# Design review: a minibinder for a Kurthia glyoxalase-domain protein

The target was a glyoxalase/fosfomycin resistance/dioxygenase domain-containing protein from Kurthia: MSPMQNSEKEILVSDLELSVDYYSTILGIQGEGSKFVDEKKKFVIHLKQATDVTEIHPKKLQPELYVCVDTVEELYSMYLTYRNNGALFAFNPRDTYEEGIRFKEFAIRDLDGYVIAFKTTLSKENQAVH

The starting binder had 65 residues: NEQKKHLRSLIRFYEKSMKMALILKKMKKEDPGGPYLSEDYYQQQYDETKRRKDKAKAELKKLEQ

The two are predicted to dock like this:
Amino acid sequence: MSPMQNSEKEILVSDLELSVDYYSTILGIQGEGSKFVDEKKKFVIHLKQATDVTEIHPKKLQPELYVCVDTVEELYSMYLTYRNNGALFAFNPRDTYEEGIRFKEFAIRDLDGYVIAFKTTLSKENQAVH
Amino acid sequence: NEQKKHLRSLIRFYEKSMKMALILKKMKKEDPGGPYLSEDYYQQQYDETKRRKDKAKAELKKLEQ
Repeated sequence: MSPMQNSEKEILVSDLELSVDYYSTILGIQGEGSKFVDEKKKFVIHLKQATDVTEIHPKKLQPELYVCVDTVEELYSMYLTYRNNGALFAFNPRDTYEEGIRFKEFAIRDLDGYVIAFKTTLSKENQAVH
Repeated sequence: NEQKKHLRSLIRFYEKSMKMALILKKMKKEDPGGPYLSEDYYQQQYDETKRRKDKAKAELKKLEQ
């Protein structure tokens, strides 16, 4: 029997129906019911109704979900769309680095303050500076 | 009916977003070096979201008459 290689992360939210609607219609993130996927990384986030608001612990900046975007042009288009729709940002587009790979990245905060990041890989620039 | 449902969802989104903006404004004030945007940003987001909410509420009221 081969093991399943899906990872699943539960996130407790204050209003499940509202958060599901927000992720699917405002953010346009792929999902089914209360489950949302990072298509590039195959991560699954499962939104669940919190019994008590004291169970809700968003991190200050660490994303709960990374959404991979194919091009820088698409990333900025999404950024502008979210900005024009009144989304609340954790940070505006900036360069980030992971394991020596350069990304362009921005993040929003959802209705409970959870951070959702959107990023795309950048080509390294040729530079003469050391 | 579908338009009314959409408007009700938007109003709830705006209400939650307004509360979050004020929370983050307070967090920035209490931790100026923290990973937050400016207090002015959060205030502007609060004000704009309130305008959007008031417009949606007015439109919903028209549809319910």

The target site comprised a helical face around Leu18, Asp21 and Tyr22, a loop from Gly86 to Asn92, a patch from Arg109 to Gly113, and a loop carrying Lys60 and Leu61. The binder met it with two helices and the loop between them. No binding was measured; every structure and effect described here is a prediction.

## Leu37Pro

Leu37Pro — predicted call: far worse than the starting design. Leu37, in the binder's loop, had rested against target Phe89. Proline lay against target Ala90 and Phe91 instead, and binder Tyr41 lost touch with target Leu88. Proline's rigid ring and missing amide hydrogen may have suited this loop poorly.

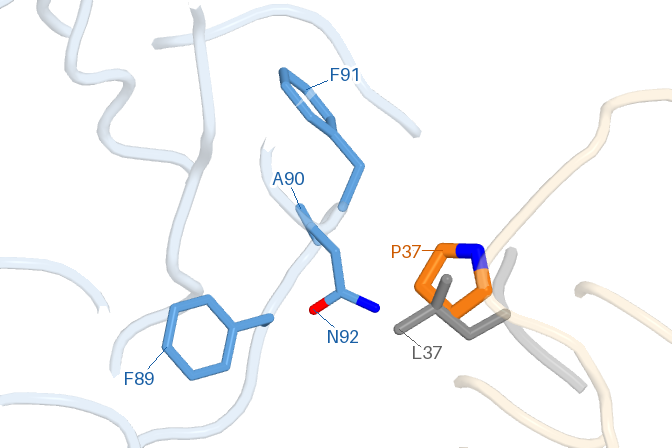
Leu37Pro near target Phe89, Ala90 and Phe91, with the old side chain gray, the new one orange and target residues blue. Here and below, any dashes link polar atoms that lie close in one sampled model; a bond that most other predictions lack is treated as absent in the text.

## Ser9Gln/Phe13Tyr/Ser17Pro/Pro35Leu

Here Ser9Gln/Phe13Tyr/Ser17Pro/Pro35Leu was examined. Predicted binding was greatly diminished, and the complex could not be modelled reliably. Proline inside the first helix was a plausible cause, since it interrupts backbone hydrogen bonding, but it was never tested alone.

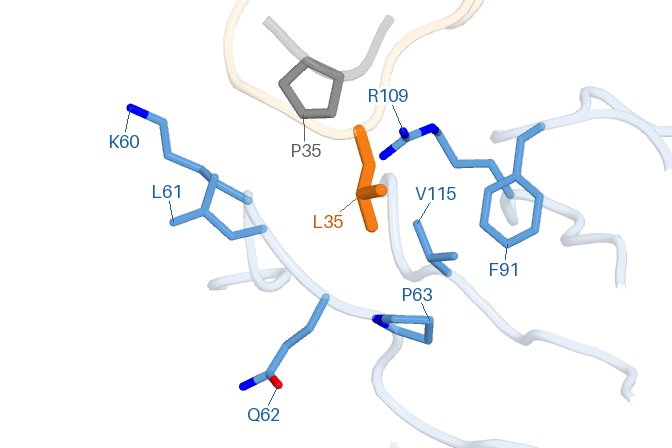
Pro35Leu with target Lys60, Leu61 and Phe91.

## Phe13Ile/Leu24Thr/Met27Glu/Asp54Glu

Phe13Ile/Leu24Thr/Met27Glu/Asp54Glu favored predicted binding, and this variant became the running best. On the first helix, Ile13 kept phenylalanine's contacts with target Leu18, Asp21 and Tyr22, exchanging Ile26 for Leu111. Thr24 hydrogen-bonded to target Arg109, where leucine had offered only nonpolar contact. Glu27, replacing an unengaged methionine, formed a salt bridge with that arginine and touched target Lys60. Position 54 stayed out of contact.

Binder Lys16 also gained a salt bridge to target Asp112, while binder Leu37 and Tyr41 loosened from target Phe89. Polar partners suit an arginine, but no single mutation could be credited.

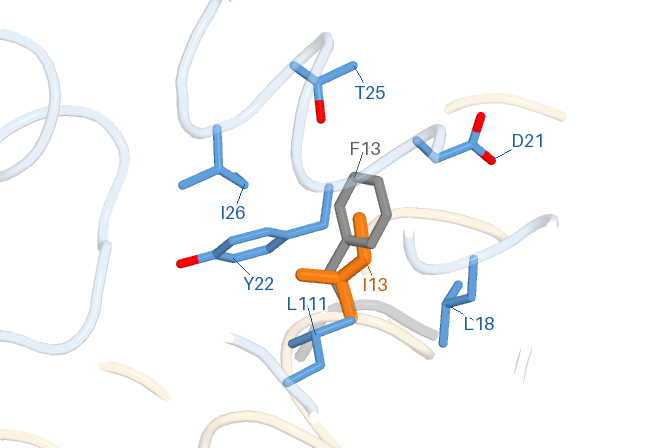
Phe13Ile among target Leu18, Asp21, Tyr22, Ile26 and Leu111.

## Arg12Ser/Met20His/Thr24Asp/Asp31Tyr

The helix and loop mutations Arg12Ser/Met20His/Thr24Asp/Asp31Tyr sharply weakened predicted binding. His20 hydrogen-bonded to the target backbone at Leu111 and Gly113 but gave up methionine's contact with target Leu88. Asp24 paired with target Arg109, and Tyr31 reached target Phe91. The binder shifted, however, and its Lys16 and Glu27 salt bridges broke. The new polar bonds apparently did not make up for the disturbed fit.

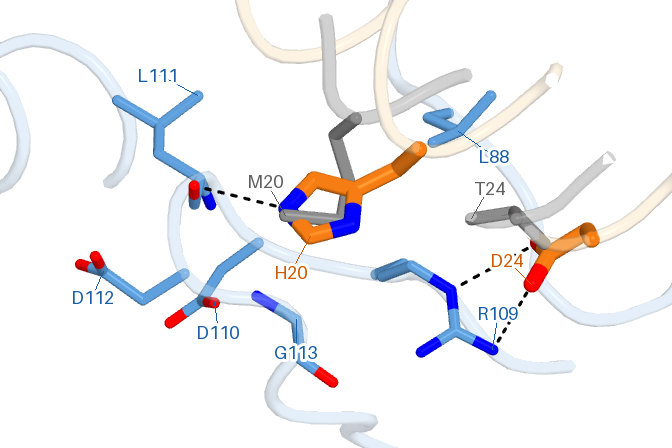
Met20His and Thr24Asp beside target Leu88, Arg109, Leu111 and Gly113.

## Ser9Asp/Pro35Ile/Tyr36Met/Tyr41Leu

Ser9Asp/Pro35Ile/Tyr36Met/Tyr41Leu — predicted call: worse. Asp9 replaced a hydrogen bond to target Asp21 with a nearby like charge. In the binder's loop, Tyr36 had bonded to the backbone of target Leu61 and Gln62 and lain against Leu61, Ala90 and Phe91; methionine kept only the Leu61 contact. Positions 35 and 41 were marginal before and after. Either repulsion or the missing tyrosine could explain the decline.

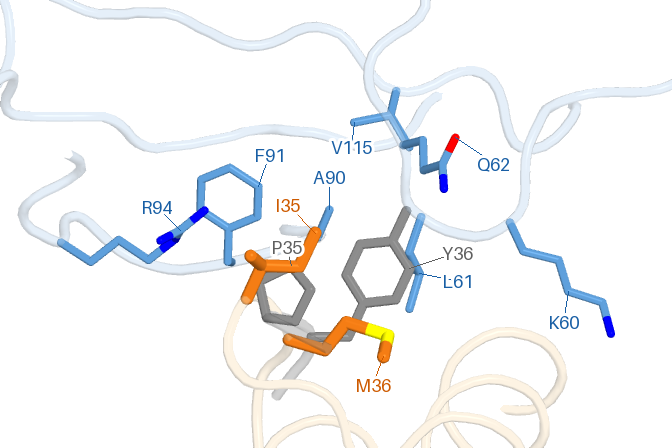
Tyr36Met and Pro35Ile near target Leu61, Gln62, Ala90 and Phe91.

## Arg12Met/Glu27Gln/Leu37Met/Arg52His

With Arg12Met/Glu27Gln/Leu37Met/Arg52His, predicted binding was essentially unaffected. Met12 still touched target Leu18, Gln27 traded the salt bridge to target Arg109 for a hydrogen bond, and Met37 stayed against target Phe91 while releasing Ala90. On the second helix, His52 preserved arginine's bond to the backbone of target Asn84. Each replacement retained part of the old role, which may explain the tolerance.

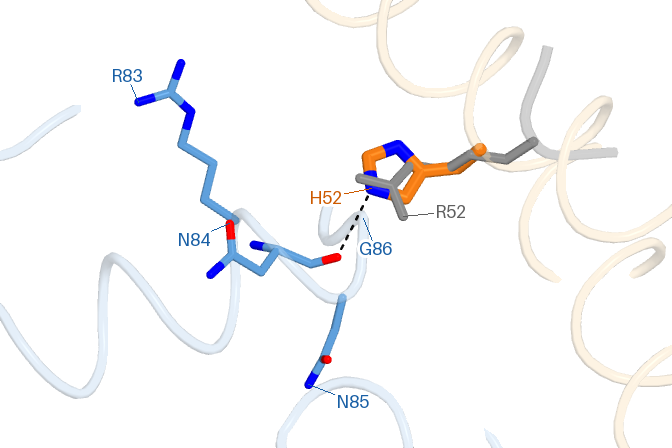
Arg52His beside target Asn84, Asn85 and Gly86.

## Glu27Asn

Glu27Asn, within the binder's first helix, had a neutral influence on predicted binding. The shorter, uncharged asparagine reached neither Lys60 nor Arg109 of the target, while binder Pro35 and Tyr36 picked up contacts with that arginine. The salt bridge therefore seemed dispensable.

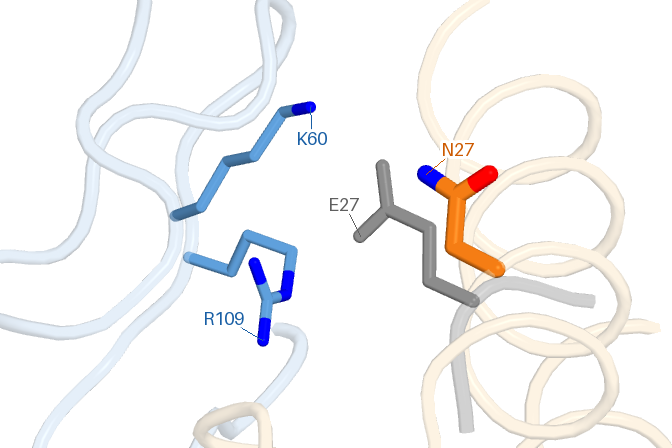
Glu27Asn with target Lys60 and Arg109.

## Ser9Ile

The polar-to-nonpolar mutation Ser9Ile left predicted binding about as it was. Isoleucine leaned on target Asp21 in place of serine's hydrogen bond, and binder Ile13 gained contact with target Ile26. That hydrogen bond appeared replaceable too.

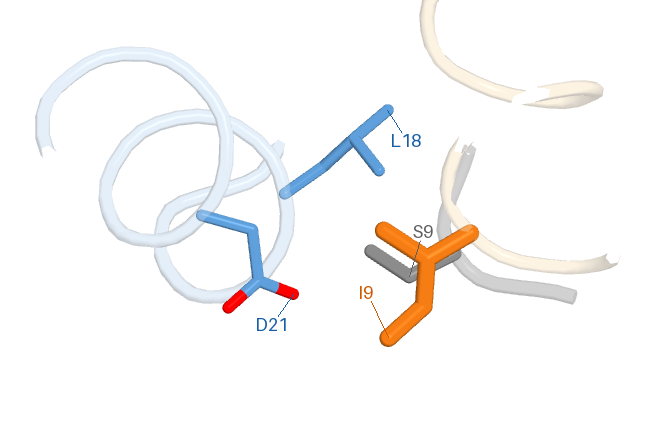
Ser9Ile near target Leu18 and Asp21.

## Ser17Arg/Glu27Phe/Tyr36Phe/Leu37Val

Ser17Arg/Glu27Phe/Tyr36Phe/Leu37Val — predicted call: far worse. Arg17 added bonds to the backbone of target Gly86 and Ala87, and Phe27 lay against target Lys60, Leu61 and Arg109 without a salt bridge. Phe36, lacking the hydroxyl, lost tyrosine's hydrogen bonds and moved to target Arg94. Val37 lost leucine's backbone bond with target Ala90 and its contact with Phe91. The loop's weakened grip was a likely, though unisolated, cause.

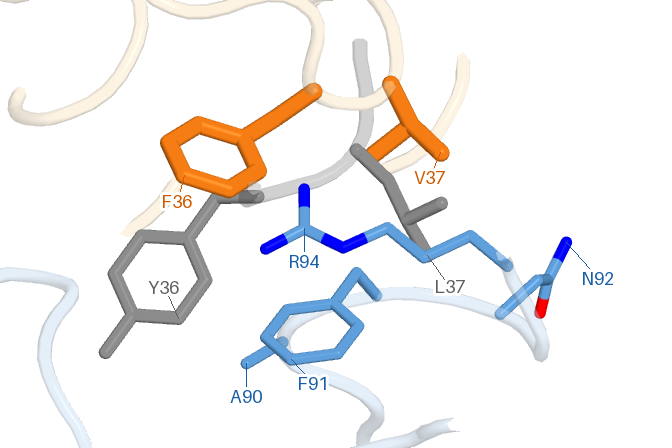
Tyr36Phe and Leu37Val near target Ala90, Phe91 and Arg94, with the old binder superimposed on the new pose.

## Met20Phe/Asp31Phe/Tyr36Lys/Arg52Gln

Next, Met20Phe/Asp31Phe/Tyr36Lys/Arg52Gln was examined. Predicted binding was greatly diminished. Phe20 stayed against target Leu88 but left Arg109, as did binder Thr24 and Glu27. Lys36 made no lasting contact, whereas Phe31 spread across target Leu61 and Phe91, both former partners of Tyr36. Gln52 kept the bond to target Asn84. For a second time, rings at positions 20 and 31 accompanied a large decline, though their effects were never separated.

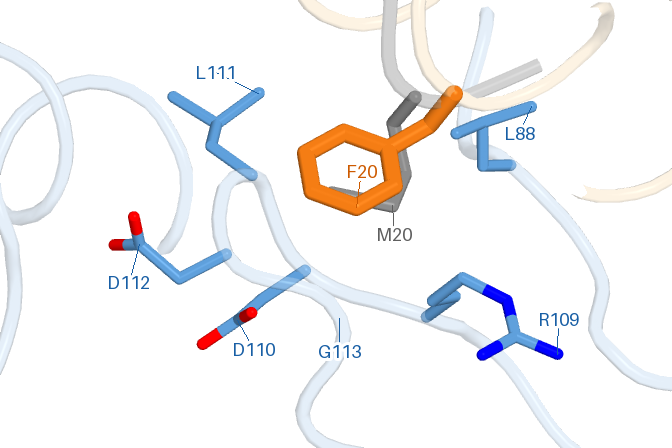
Met20Phe among target Leu88, Arg109, Leu111, Asp112 and Gly113.

## Asp31Val

Asp31Val, within the binder's loop, was neutral for predicted binding. Aspartate had only grazed target Leu61, and valine made no persistent contact. Neighboring binder Glu30 gained a salt bridge to target Lys60 without evident benefit.

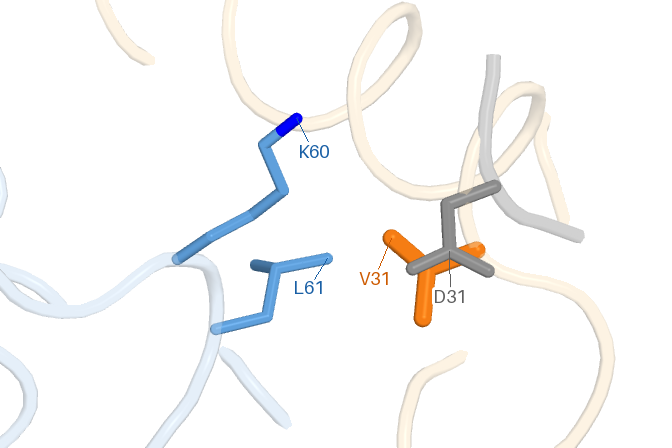
Asp31Val near target Lys60 and Leu61.

## Arg12Tyr/Ile13Leu/Lys16Arg/Tyr42Asp

The helical mutations Arg12Tyr/Ile13Leu/Lys16Arg/Tyr42Asp weakened predicted binding. Tyr12 kept the contact with target Leu18, but Leu13 no longer reached target Leu111. Arg16 retained the salt bridge to target Asp112 while losing the hydrogen bond to target Ser14. Tyr42 had covered target Leu88 and bonded to the backbone of Ala90, and aspartate did neither. A small charged residue is poor cover for a leucine, so this may have been the costliest change.

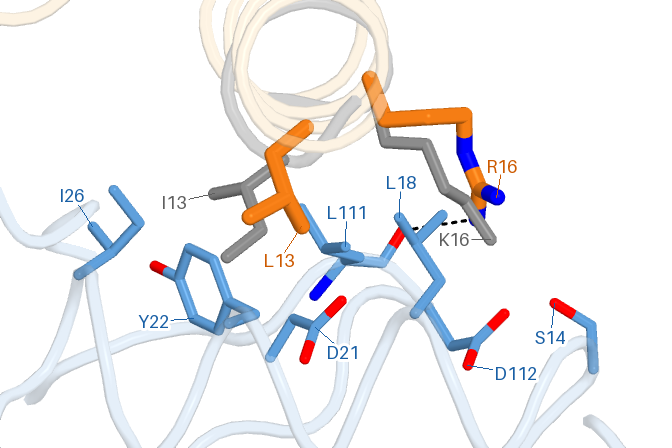
Ile13Leu and Lys16Arg with target Ser14, Leu18, Leu111 and Asp112.

## Lys16Ile

Lys16Ile — predicted call: worse. Lysine's hydrocarbon stem had lain against target Leu18 and Leu111, while its amine engaged target Ser14 and Asp112. Isoleucine kept only Leu111. This mixed surface seemed to need both length and a polar tip.

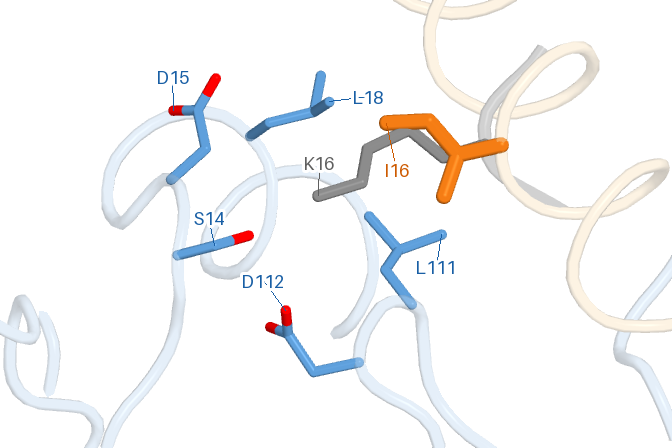
Lys16Ile among target Ser14, Leu18, Leu111 and Asp112.

## Gln45Met

Here Gln45Met, on the second helix, was examined. Predicted binding was enhanced, and the variant became the running best. Methionine gave up glutamine's hydrogen bond to the backbone of target Ala87 but remained against Leu88, and binder Tyr41 regained its bond to the backbone of target Phe89. A nonpolar side chain probably matched the leucine better than an amide did.

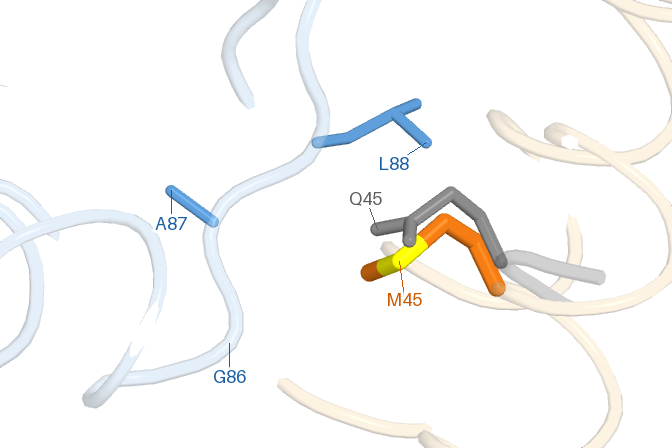
Gln45Met beside target Gly86, Ala87 and Leu88.

## Ser17Ala/Glu30Arg/Gly34Arg/Met45Phe

Ser17Ala/Glu30Arg/Gly34Arg/Met45Phe had a neutral influence on predicted binding relative to the new running best. Phe45 covered target Gly86 and Ala87 as well as Leu88, consistent with a nonpolar preference there. Ala17 and Arg30 made little or no contact. Arg34 bonded to the backbone of target Lys60, but binder Tyr36 let go of target Leu61, so gains and losses may have cancelled.

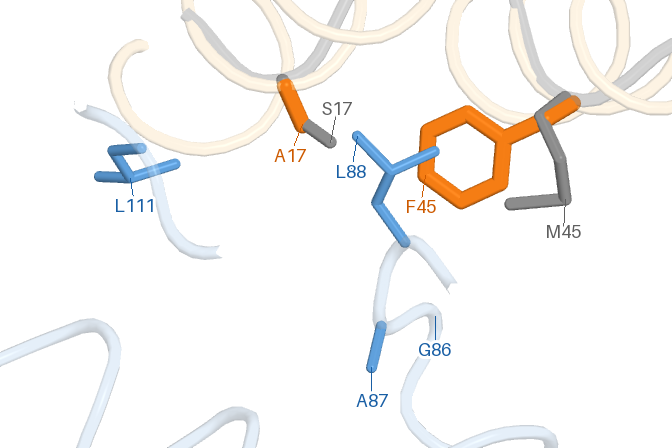
Met45Phe and Ser17Ala near target Ala87, Leu88 and Leu111.

## Ser17Met

The lengthening mutation Ser17Met left predicted binding roughly unchanged. Serine had only brushed the target, whereas methionine reached target Tyr22 and Ala87. Binder Lys16 lost its salt bridge to target Asp112, possibly offsetting the added contact.

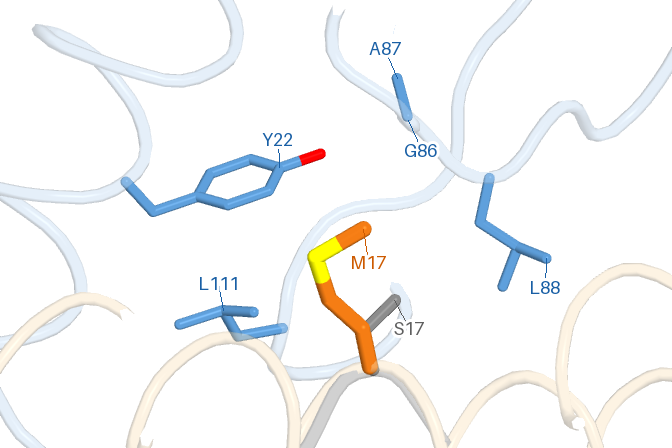
Ser17Met with target Tyr22, Ala87 and Leu88.

## Arg12Lys

Arg12Lys — predicted call: no real difference. Lysine stayed against target Leu18 but lacked the salt bridge that arginine made with target Asp15 in the running best. As with methionine earlier, the Leu18 contact seemed sufficient.

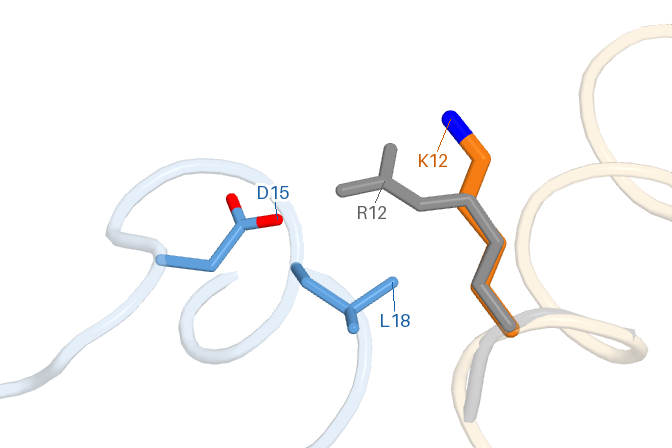
Arg12Lys beside target Asp15 and Leu18.

## The best design and what this target wants

The best design carried Phe13Ile/Leu24Thr/Met27Glu/Asp54Glu/Gln45Met and was predicted to bind far better than the start, with a confidently modelled interface: NEQKKHLRSLIRIYEKSMKMALITKKEKKEDPGGPYLSEDYYQQMYDETKRRKEKAKAELKKLEQ

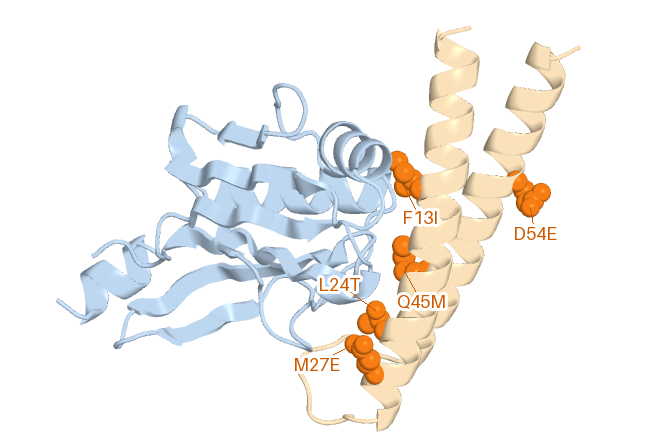
The final complex, with the target pale blue, the binder pale orange and side chains that differ from the start as orange spheres.

The predictions favored nonpolar cover for target Leu88, supplied by binder Met20, Tyr42 and Met45, with Ile13 against target Leu18 and Tyr22. They favored a long side chain with a polar tip at binder position 16, as lysine provided. Single mutations supported the preferences at 16 and 45; most others were inferred from combined changes.

In the binder's loop, the predictions favored Tyr36, which offered both a ring and hydrogen bonding, and leucine or methionine at 37 against target Phe91. Thr24 and Glu27 suited target Arg109, although asparagine served about as well at 27. Binder positions 9, 12, 17, 31 and 52 each tolerated some substitution.

Proline at binder position 37 was clearly disfavored. Combined changes also cautioned against proline in the first helix, an acid facing target Asp21, rings at binder positions 20 and 31, and removing binder Tyr36 or Tyr42. New contacts brought no predicted gain in variants that also gave up these anchors.